Interviewer: The target is a glutaredoxin-like domain from Microbacteriaceae: MTTLTLIGKPDCHLCDVASEIIDTVIAEMPDAAAENIEIVEASIQEDPALYDLWWEKIPVVLIDGELHAHWRLSADRLRSALEDAVVSDMKETR

The starting antibody Fv, numbered sequentially along each chain, is: VH: EVQLVQSGGDLVQPGGSLRLSCAVSGFTVSSAYMTWVRQAPGRGLEWVSLILKSGKTNYADSVKGRFTISRDNSKNTLYLQMNSLRVEDTAVYYCARFYRDEELTEYADYWGQGTLVTVSS VL: DIQMTQSPSALSASVGDRVTITCQASQDIAGFVNWYQQKPGKAPKLLIYDADNLQTGVPSRFSGGGSGTDFTFTISSLQPEDIATYYCHQFMNSPMTFGQGTKVELK

Predicted complex (target, then binder):
Amino acid sequence: MTTLTLIGKPDCHLCDVASEIIDTVIAEMPDAAAENIEIVEASIQEDPALYDLWWEKIPVVLIDGELHAHWRLSADRLRSALEDAVVSDMKETR
Amino acid sequence: EVQLVQSGGDLVQPGGSLRLSCAVSGFTVSSAYMTWVRQAPGRGLEWVSLILKSGKTNYADSVKGRFTISRDNSKNTLYLQMNSLRVEDTAVYYCARFYRDEELTEYADYWGQGTLVTVSS
Amino acid sequence: DIQMTQSPSALSASVGDRVTITCQASQDIAGFVNWYQQKPGKAPKLLIYDADNLQTGVPSRFSGGGSGTDFTFTISSLQPEDIATYYCHQFMNSPMTFGQGTKVELK
Repeated sequence: MTTLTLIGKPDCHLCDVASEIIDTVIAEMPDAAAENIEIVEASIQEDPALYDLWWEKIPVVLIDGELHAHWRLSADRLRSALEDAVVSDMKETR
Repeated sequence: EVQLVQSGGDLVQPGGSLRLSCAVSGFTVSSAYMTWVRQAPGRGLEWVSLILKSGKTNYADSVKGRFTISRDNSKNTLYLQMNSLRVEDTAVYYCARFYRDEELTEYADYWGQGTLVTVSS
Repeated sequence: DIQMTQSPSALSASVGDRVTITCQASQDIAGFVNWYQQKPGKAPKLLIYDADNLQTGVPSRFSGGGSGTDFTFTISSLQPEDIATYYCHQFMNSPMTFGQGTKVELK
């Protein structure tokens, strides 16, 4: 299971754009791969630790807890990273 | 041949309502981010509202709860519904398309011609 | 809200002069700044995107620079057709905001 975490806040248009890119990329993936991806949304307004870390850097995208991008998100680079992460997870379970 | 053709500007009294239209050709209105920007007479530009491809909307604080951005895909038209109008809403209103590339670069690449809304007693 | 403070509010220059306009953001906005030109009675026109990228079809005498909080816009050699009002615009956060504008006039 690959975890994609989007860290943002309400009323953040770049966060909304990032969410649209994430949804589009996952919708373009094969169903079998998409089923191995869990999307977690988190808000800096609901978690003081996230606020202290990410206040000036949202939107933040983590893949399996590691920073993939902040502020700017590329659909192509995200697709490649998720494909790689999903393949690695499938190999580990075998 | 992208075109944004605006209509609906008028003189209205405070508390009144008005709907602005922005007829789009050369692309599908739902395939782009669309925005409204206004300019009071002799003043600078002020962002008003944004609608994303998903249909999610954002508003400036000065118009939240009074203005509604929307689109009608069958007419390829963007709208701004303005309710509870105030004298300070007097401005030329522009619709524009926000271009966005895969790096989240955003800028208004095509603009409508502008339409004047005057709010006075 | 992110405030964009633009300087000067107006200037007069001669044809051939170098013109520099500055824009200061109230917080770090990286390179999320565009520059627009507006002539009287016309809609704004994009000149510079992402702080320093020249839009297609815009003359090379226009340039932009800066990052973080301090941004500059330069016309290397002012031409008569460059008489307009210029705006910086941040698009990092909602509400997106413009500078108050700089009116450029011929001396």

Designer: Every structure and outcome here is a computed prediction, with no experiment to confirm it.

Interviewer: Consider changing heavy leucine 52 to phenylalanine. Does it raise, lower or preserve binding?

Designer: It raises predicted binding. In CDR-H2, leucine rests against the target's Asp16 and Glu20, while phenylalanine also reaches His13 and Val17. The broader ring probably covers more of that helix. This mutant becomes the best design so far.

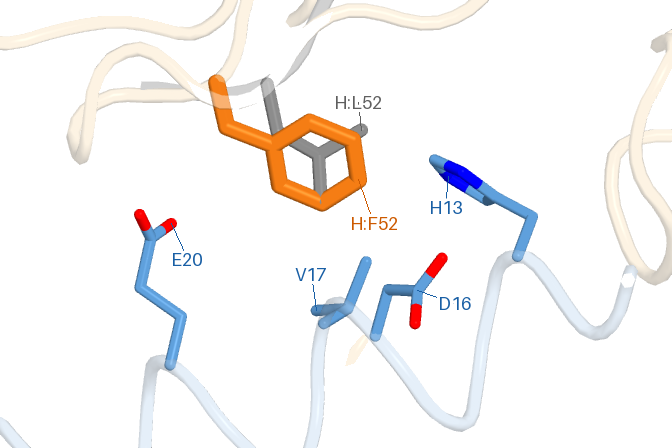
Heavy leucine 52 to phenylalanine, with the old side chain gray, the new one orange, and target His13, Asp16, Val17 and Glu20 blue. Each close-up shows one of several predicted models, with close polar atoms joined by dashes; the text goes by what most predictions agree on, which may be fewer bonds.

Interviewer: Is heavy glutamate 106 to phenylalanine likely to hurt the interaction?

Designer: Yes, a large loss is predicted. This CDR-H3 glutamate hydrogen-bonds to target His13, and the mutant cannot be placed reliably on the target. Phenylalanine cannot make that bond and may also crowd the histidine.

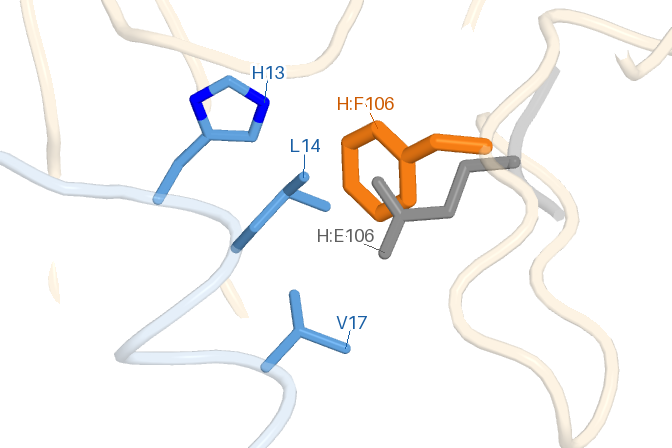
Heavy glutamate 106 to phenylalanine, with target His13, Leu14 and Val17.

Interviewer: What's the likely effect of heavy phenylalanine 52 to valine together with light phenylalanine 91 to leucine?

Designer: A predicted loss in binding. Heavy Val52 keeps target Asp16 and Glu20 but gives up His13 and Val17. In CDR-L3, light Leu91 trades packing against target Leu14 for a backbone hydrogen bond to His13. Losing either ring could be responsible.

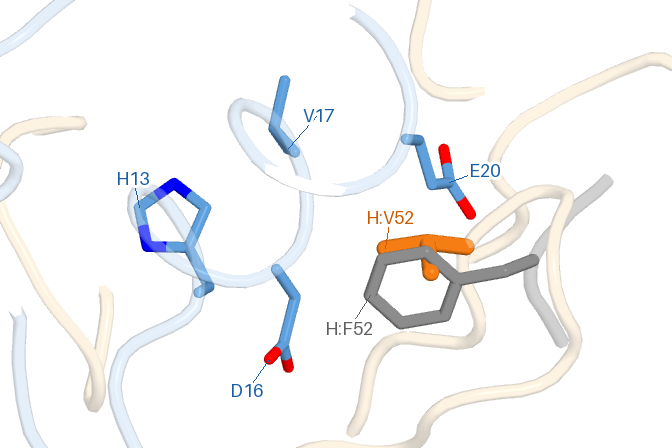
Heavy phenylalanine 52 to valine, with target His13, Asp16, Val17 and Glu20.

Interviewer: Tell me whether light asparagine 93 to glutamine raises, lowers or preserves binding.

Designer: It lowers modelled binding. Both amides only graze the target's Lys9, Asp11, Cys12 and His13 from CDR-L3, so the contacts don't explain the loss.

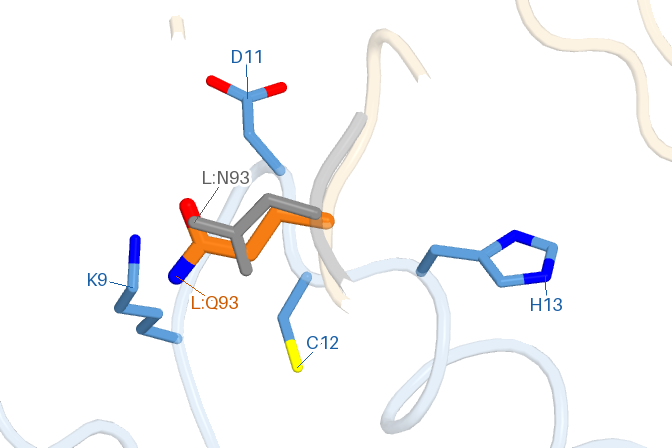
Light asparagine 93 to glutamine, with target Lys9, Asp11, Cys12 and His13.

Interviewer: Does light phenylalanine 91 to alanine, with light asparagine 93 to arginine, make the antibody bind better?

Designer: No, it is predicted to bind far worse, with no dependable bound arrangement. Alanine removes the ring lying against target Leu14, and arginine could bring a positive charge near target Lys9. I can't separate their effects.

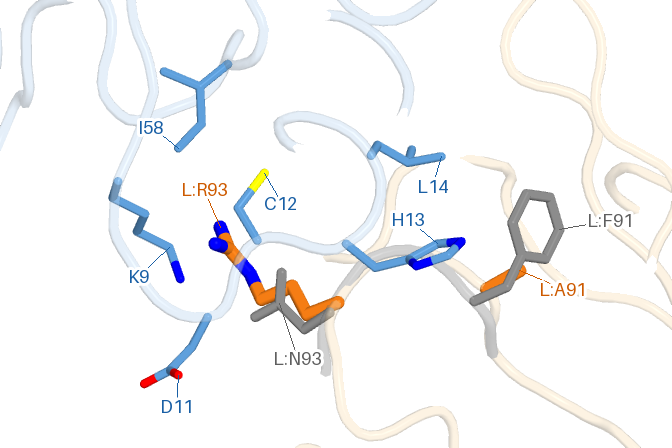
Light phenylalanine 91 to alanine and asparagine 93 to arginine, overlaid on the earlier pose, with target Lys9, Cys12, His13 and Leu14.

Interviewer: Consider heavy lysine 53 to leucine. Does binding rise, fall or hold?

Designer: It is predicted to rise. This CDR-H2 lysine hardly meets target Glu20, whereas leucine packs against it and hydrogen-bonds to it through the backbone. Close fit seems to matter more here than an opposite charge. This change carries forward.

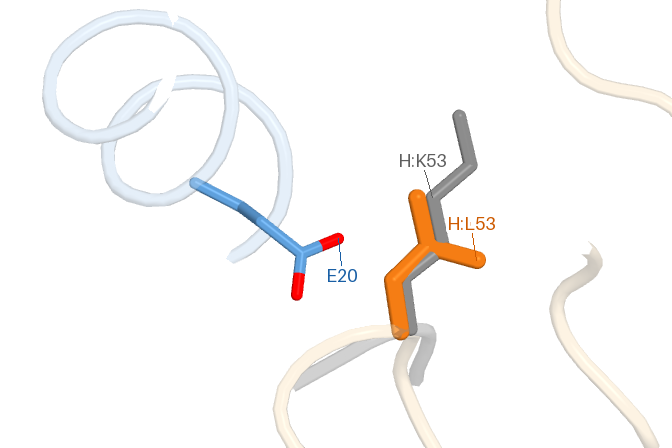
Heavy lysine 53 to leucine, with target Glu20.

Interviewer: Is light phenylalanine 32 to glutamate likely to hurt?

Designer: Yes, predicted binding drops sharply. The CDR-L1 ring sits against the target's Leu14, Trp71 and Arg72, and with glutamate no convincing complex emerges. Despite the nearby arginine, this patch probably needs a nonpolar partner, since burying a charge is costly.

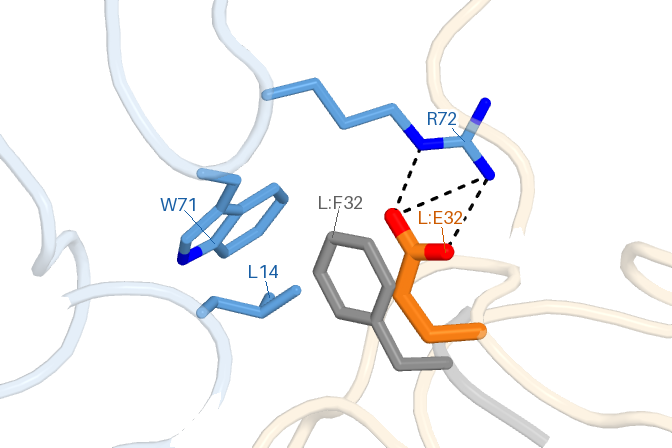
Light phenylalanine 32 to glutamate, with target Leu14, Trp71 and Arg72.

Interviewer: What's the likely effect of heavy threonine 105 to tryptophan?

Designer: No real difference in predicted binding. This CDR-H3 position exchanges a hydrogen bond to target Arg72 for packing against it, while heavy Leu104 loses contact with target Val17. Gains and losses may cancel, and threonine stays.

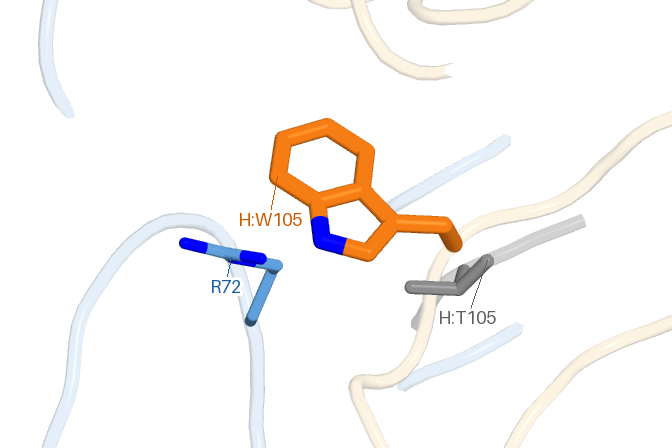
Heavy threonine 105 to tryptophan, with target Arg72.

Interviewer: Tell me whether light asparagine 93 to phenylalanine raises, lowers or preserves binding.

Designer: It raises computed binding. Where asparagine only skims the target's loop, phenylalanine lies against Lys9 and Cys12, plausibly because a broad ring suits lysine's hydrocarbon stem and cysteine's sulfur. Heavy Glu103 also gains a hydrogen bond between its backbone and that of target Leu73. This mutant is now the best design so far.

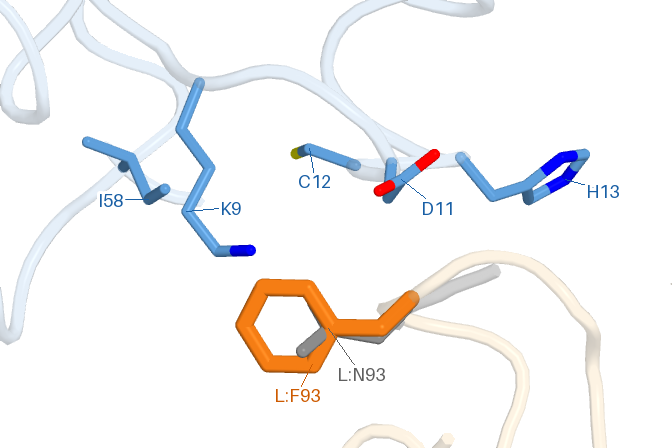
Light asparagine 93 to phenylalanine, with target Lys9, Asp11, Cys12, His13 and Ile58.

Interviewer: Does heavy tyrosine 33 to phenylalanine, with heavy leucine 53 to serine, improve binding?

Designer: No, it is expected to bind worse. In CDR-H1, heavy Phe33 still touches target Val17 and Glu20 but lacks tyrosine's hydrogen bond to Glu20. Heavy Ser53 hydrogen-bonds to that glutamate but loses leucine's packing. Either change could account for the decline.

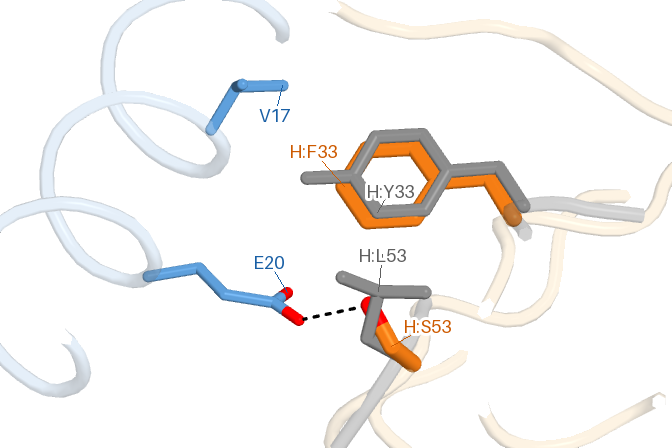
Heavy tyrosine 33 to phenylalanine and leucine 53 to serine, with target Val17 and Glu20.

Interviewer: Consider heavy tyrosine 33 to glutamine. Does it raise, lower or preserve binding?

Designer: It preserves predicted binding. Glutamine loses the hydrogen bond and only brushes target Val17 and Glu20, but heavy Leu104 gains contact with target Ile21 and Leu73, perhaps compensating. Tyrosine stays, though its bond looks dispensable.

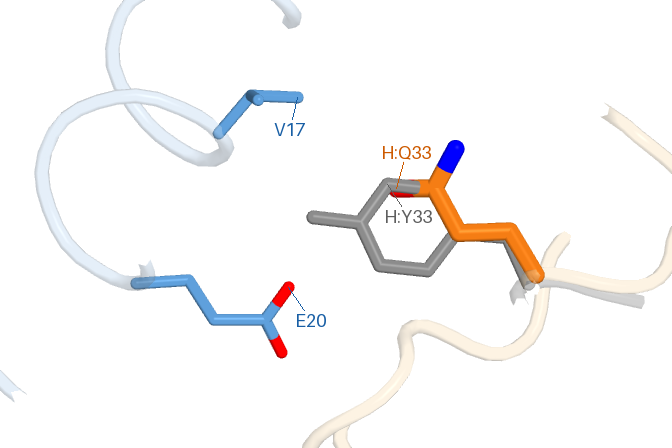
Heavy tyrosine 33 to glutamine, with target Val17 and Glu20.

Interviewer: Is light phenylalanine 93 to valine likely to hurt the interaction?

Designer: Yes, the predicted loss is large. The ring against target Lys9 and Cys12 is gone, and the antibody's placement becomes uncertain. Being hydrophobic is apparently not enough here, and short, branched valine may have the wrong reach or shape.

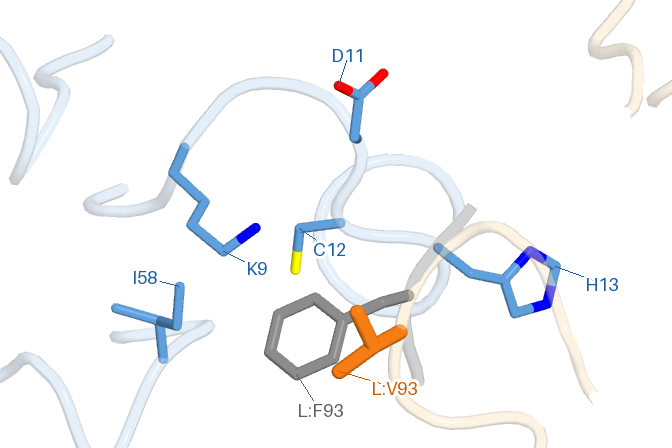
Light phenylalanine 93 to valine, with target Lys9, Asp11, Cys12, His13 and Ile58.

Interviewer: What's the likely effect of heavy serine 54 to arginine together with light methionine 92 to lysine?

Designer: A predicted gain in binding. In CDR-H2, heavy Arg54 loses serine's side-chain hydrogen bond to target Glu20, keeps the backbone one, and lies along Glu20 and Asp23. In CDR-L3, light Lys92 retains the backbone bonds to target His13 and Leu14 and the packing against Leu14, while trading contact with Ile58 for a hydrogen bond to Glu56's backbone. Both put positive charge near acidic residues, which may help, though neither can be credited alone. Both carry forward.

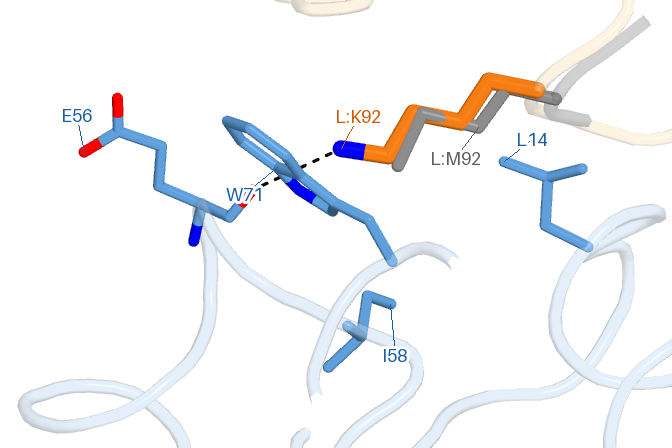
Light methionine 92 to lysine, with target Leu14, Glu56, Ile58 and Trp71.

Interviewer: Tell me whether light phenylalanine 32 to tyrosine raises, lowers or preserves binding.

Designer: It greatly lowers predicted binding. Tyrosine still meets target Leu14 and Trp71 and even hydrogen-bonds to Trp71's backbone. However, it stops packing against target Arg72, and heavy Leu104 loses its backbone bond to that arginine. As with glutamate, a polar group seems to fit this patch poorly.

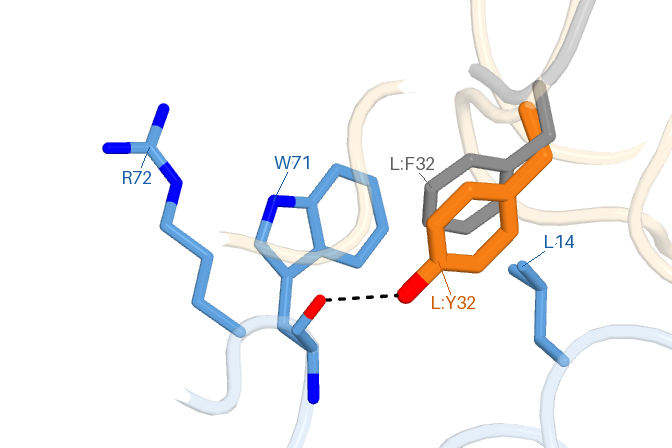
Light phenylalanine 32 to tyrosine, with target Leu14, Trp71 and Arg72.

Interviewer: Does light serine 94 to alanine make the antibody bind better?

Designer: No, modelled binding weakens. Alanine keeps this CDR-L3 position's packing and backbone bond with target Asp11 but loses the hydrogen bond to the backbone of target His13. Light Met96 also loses contact with that histidine. The serine hydroxyl probably helps seat the loop.

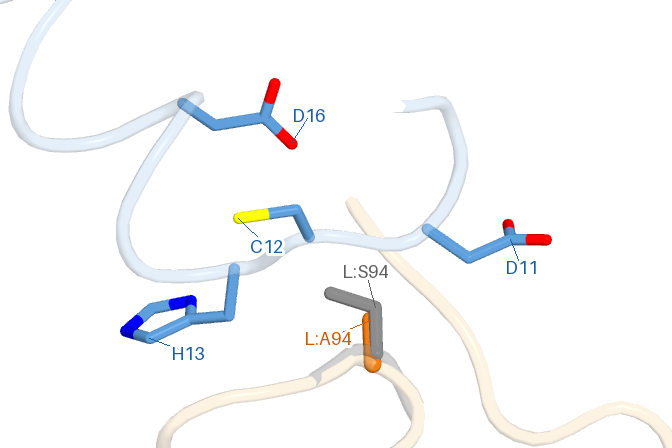
Light serine 94 to alanine, with target Asp11, Cys12, His13 and Asp16.

Interviewer: Consider heavy glutamate 102 to aspartate. Does binding rise, fall or hold?

Designer: It is predicted to hold. The CDR-H3 glutamate has no consistent target contact, and aspartate sits near the similarly charged target Asp76. Neither acid appears to contribute much, and glutamate stays.

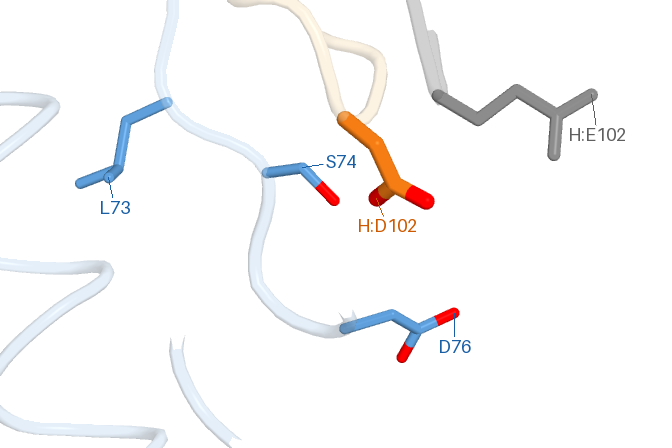
Heavy glutamate 102 to aspartate, with target Leu73, Ser74 and Asp76.

Interviewer: Is heavy phenylalanine 98 to tyrosine likely to hurt?

Designer: No, predicted binding stays about the same. Either ring makes only glancing contact with target His13 from CDR-H3, so the hydroxyl presumably has little to engage. Phenylalanine stays.

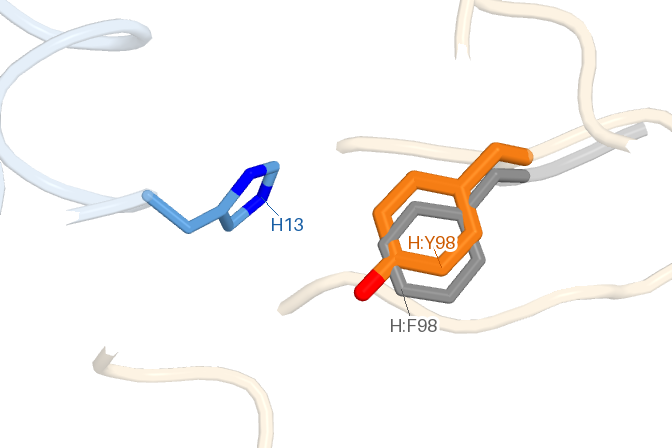
Heavy phenylalanine 98 to tyrosine, with target His13.

Interviewer: Which design comes out best overall?

Designer: The one combining heavy leucine 52 to phenylalanine, lysine 53 to leucine and serine 54 to arginine with light methionine 92 to lysine and asparagine 93 to phenylalanine. It is predicted to bind far better than the starting antibody, and its interface is modelled with confidence.

Its sequence is: VH: EVQLVQSGGDLVQPGGSLRLSCAVSGFTVSSAYMTWVRQAPGRGLEWVSLIFLRGKTNYADSVKGRFTISRDNSKNTLYLQMNSLRVEDTAVYYCARFYRDEELTEYADYWGQGTLVTVSS VL: DIQMTQSPSALSASVGDRVTITCQASQDIAGFVNWYQQKPGKAPKLLIYDADNLQTGVPSRFSGGGSGTDFTFTISSLQPEDIATYYCHQFKFSPMTFGQGTKVELK

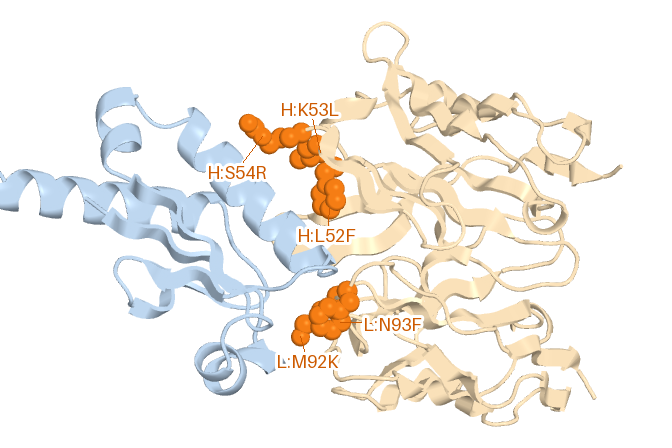
The whole final complex, with the target pale blue, the antibody pale orange, and side chains that differ from the start as orange spheres.

Interviewer: What does this target want from a binder?

Designer: Along the target helix running from His13 through Asp23, the predictions favor close packing from a ring at heavy 52 and leucine at heavy 53. Polar partners surround them: heavy Lys56 forms a salt bridge with target Asp16, and heavy Glu106 hydrogen-bonds to target His13.

On the light chain, they favor phenylalanine at 32, against target Leu14, Trp71 and Arg72, and at 93, against target Lys9 and Cys12. Light Ser94 supplies a useful hydroxyl, and light Phe91 also covers target Leu14, although no mutant isolates its contribution. Positive side chains at heavy 54 and light 92 are favored as a pair.

The predictions argue against adding polarity at light 32, putting valine or glutamine at light 93, or replacing heavy Glu106 with a bulky nonpolar ring. The single changes at heavy 33, 98, 102 and 105 make little difference. A new hydrogen bond or opposite charge seems worth seeking only where it leaves the key aromatic packing intact.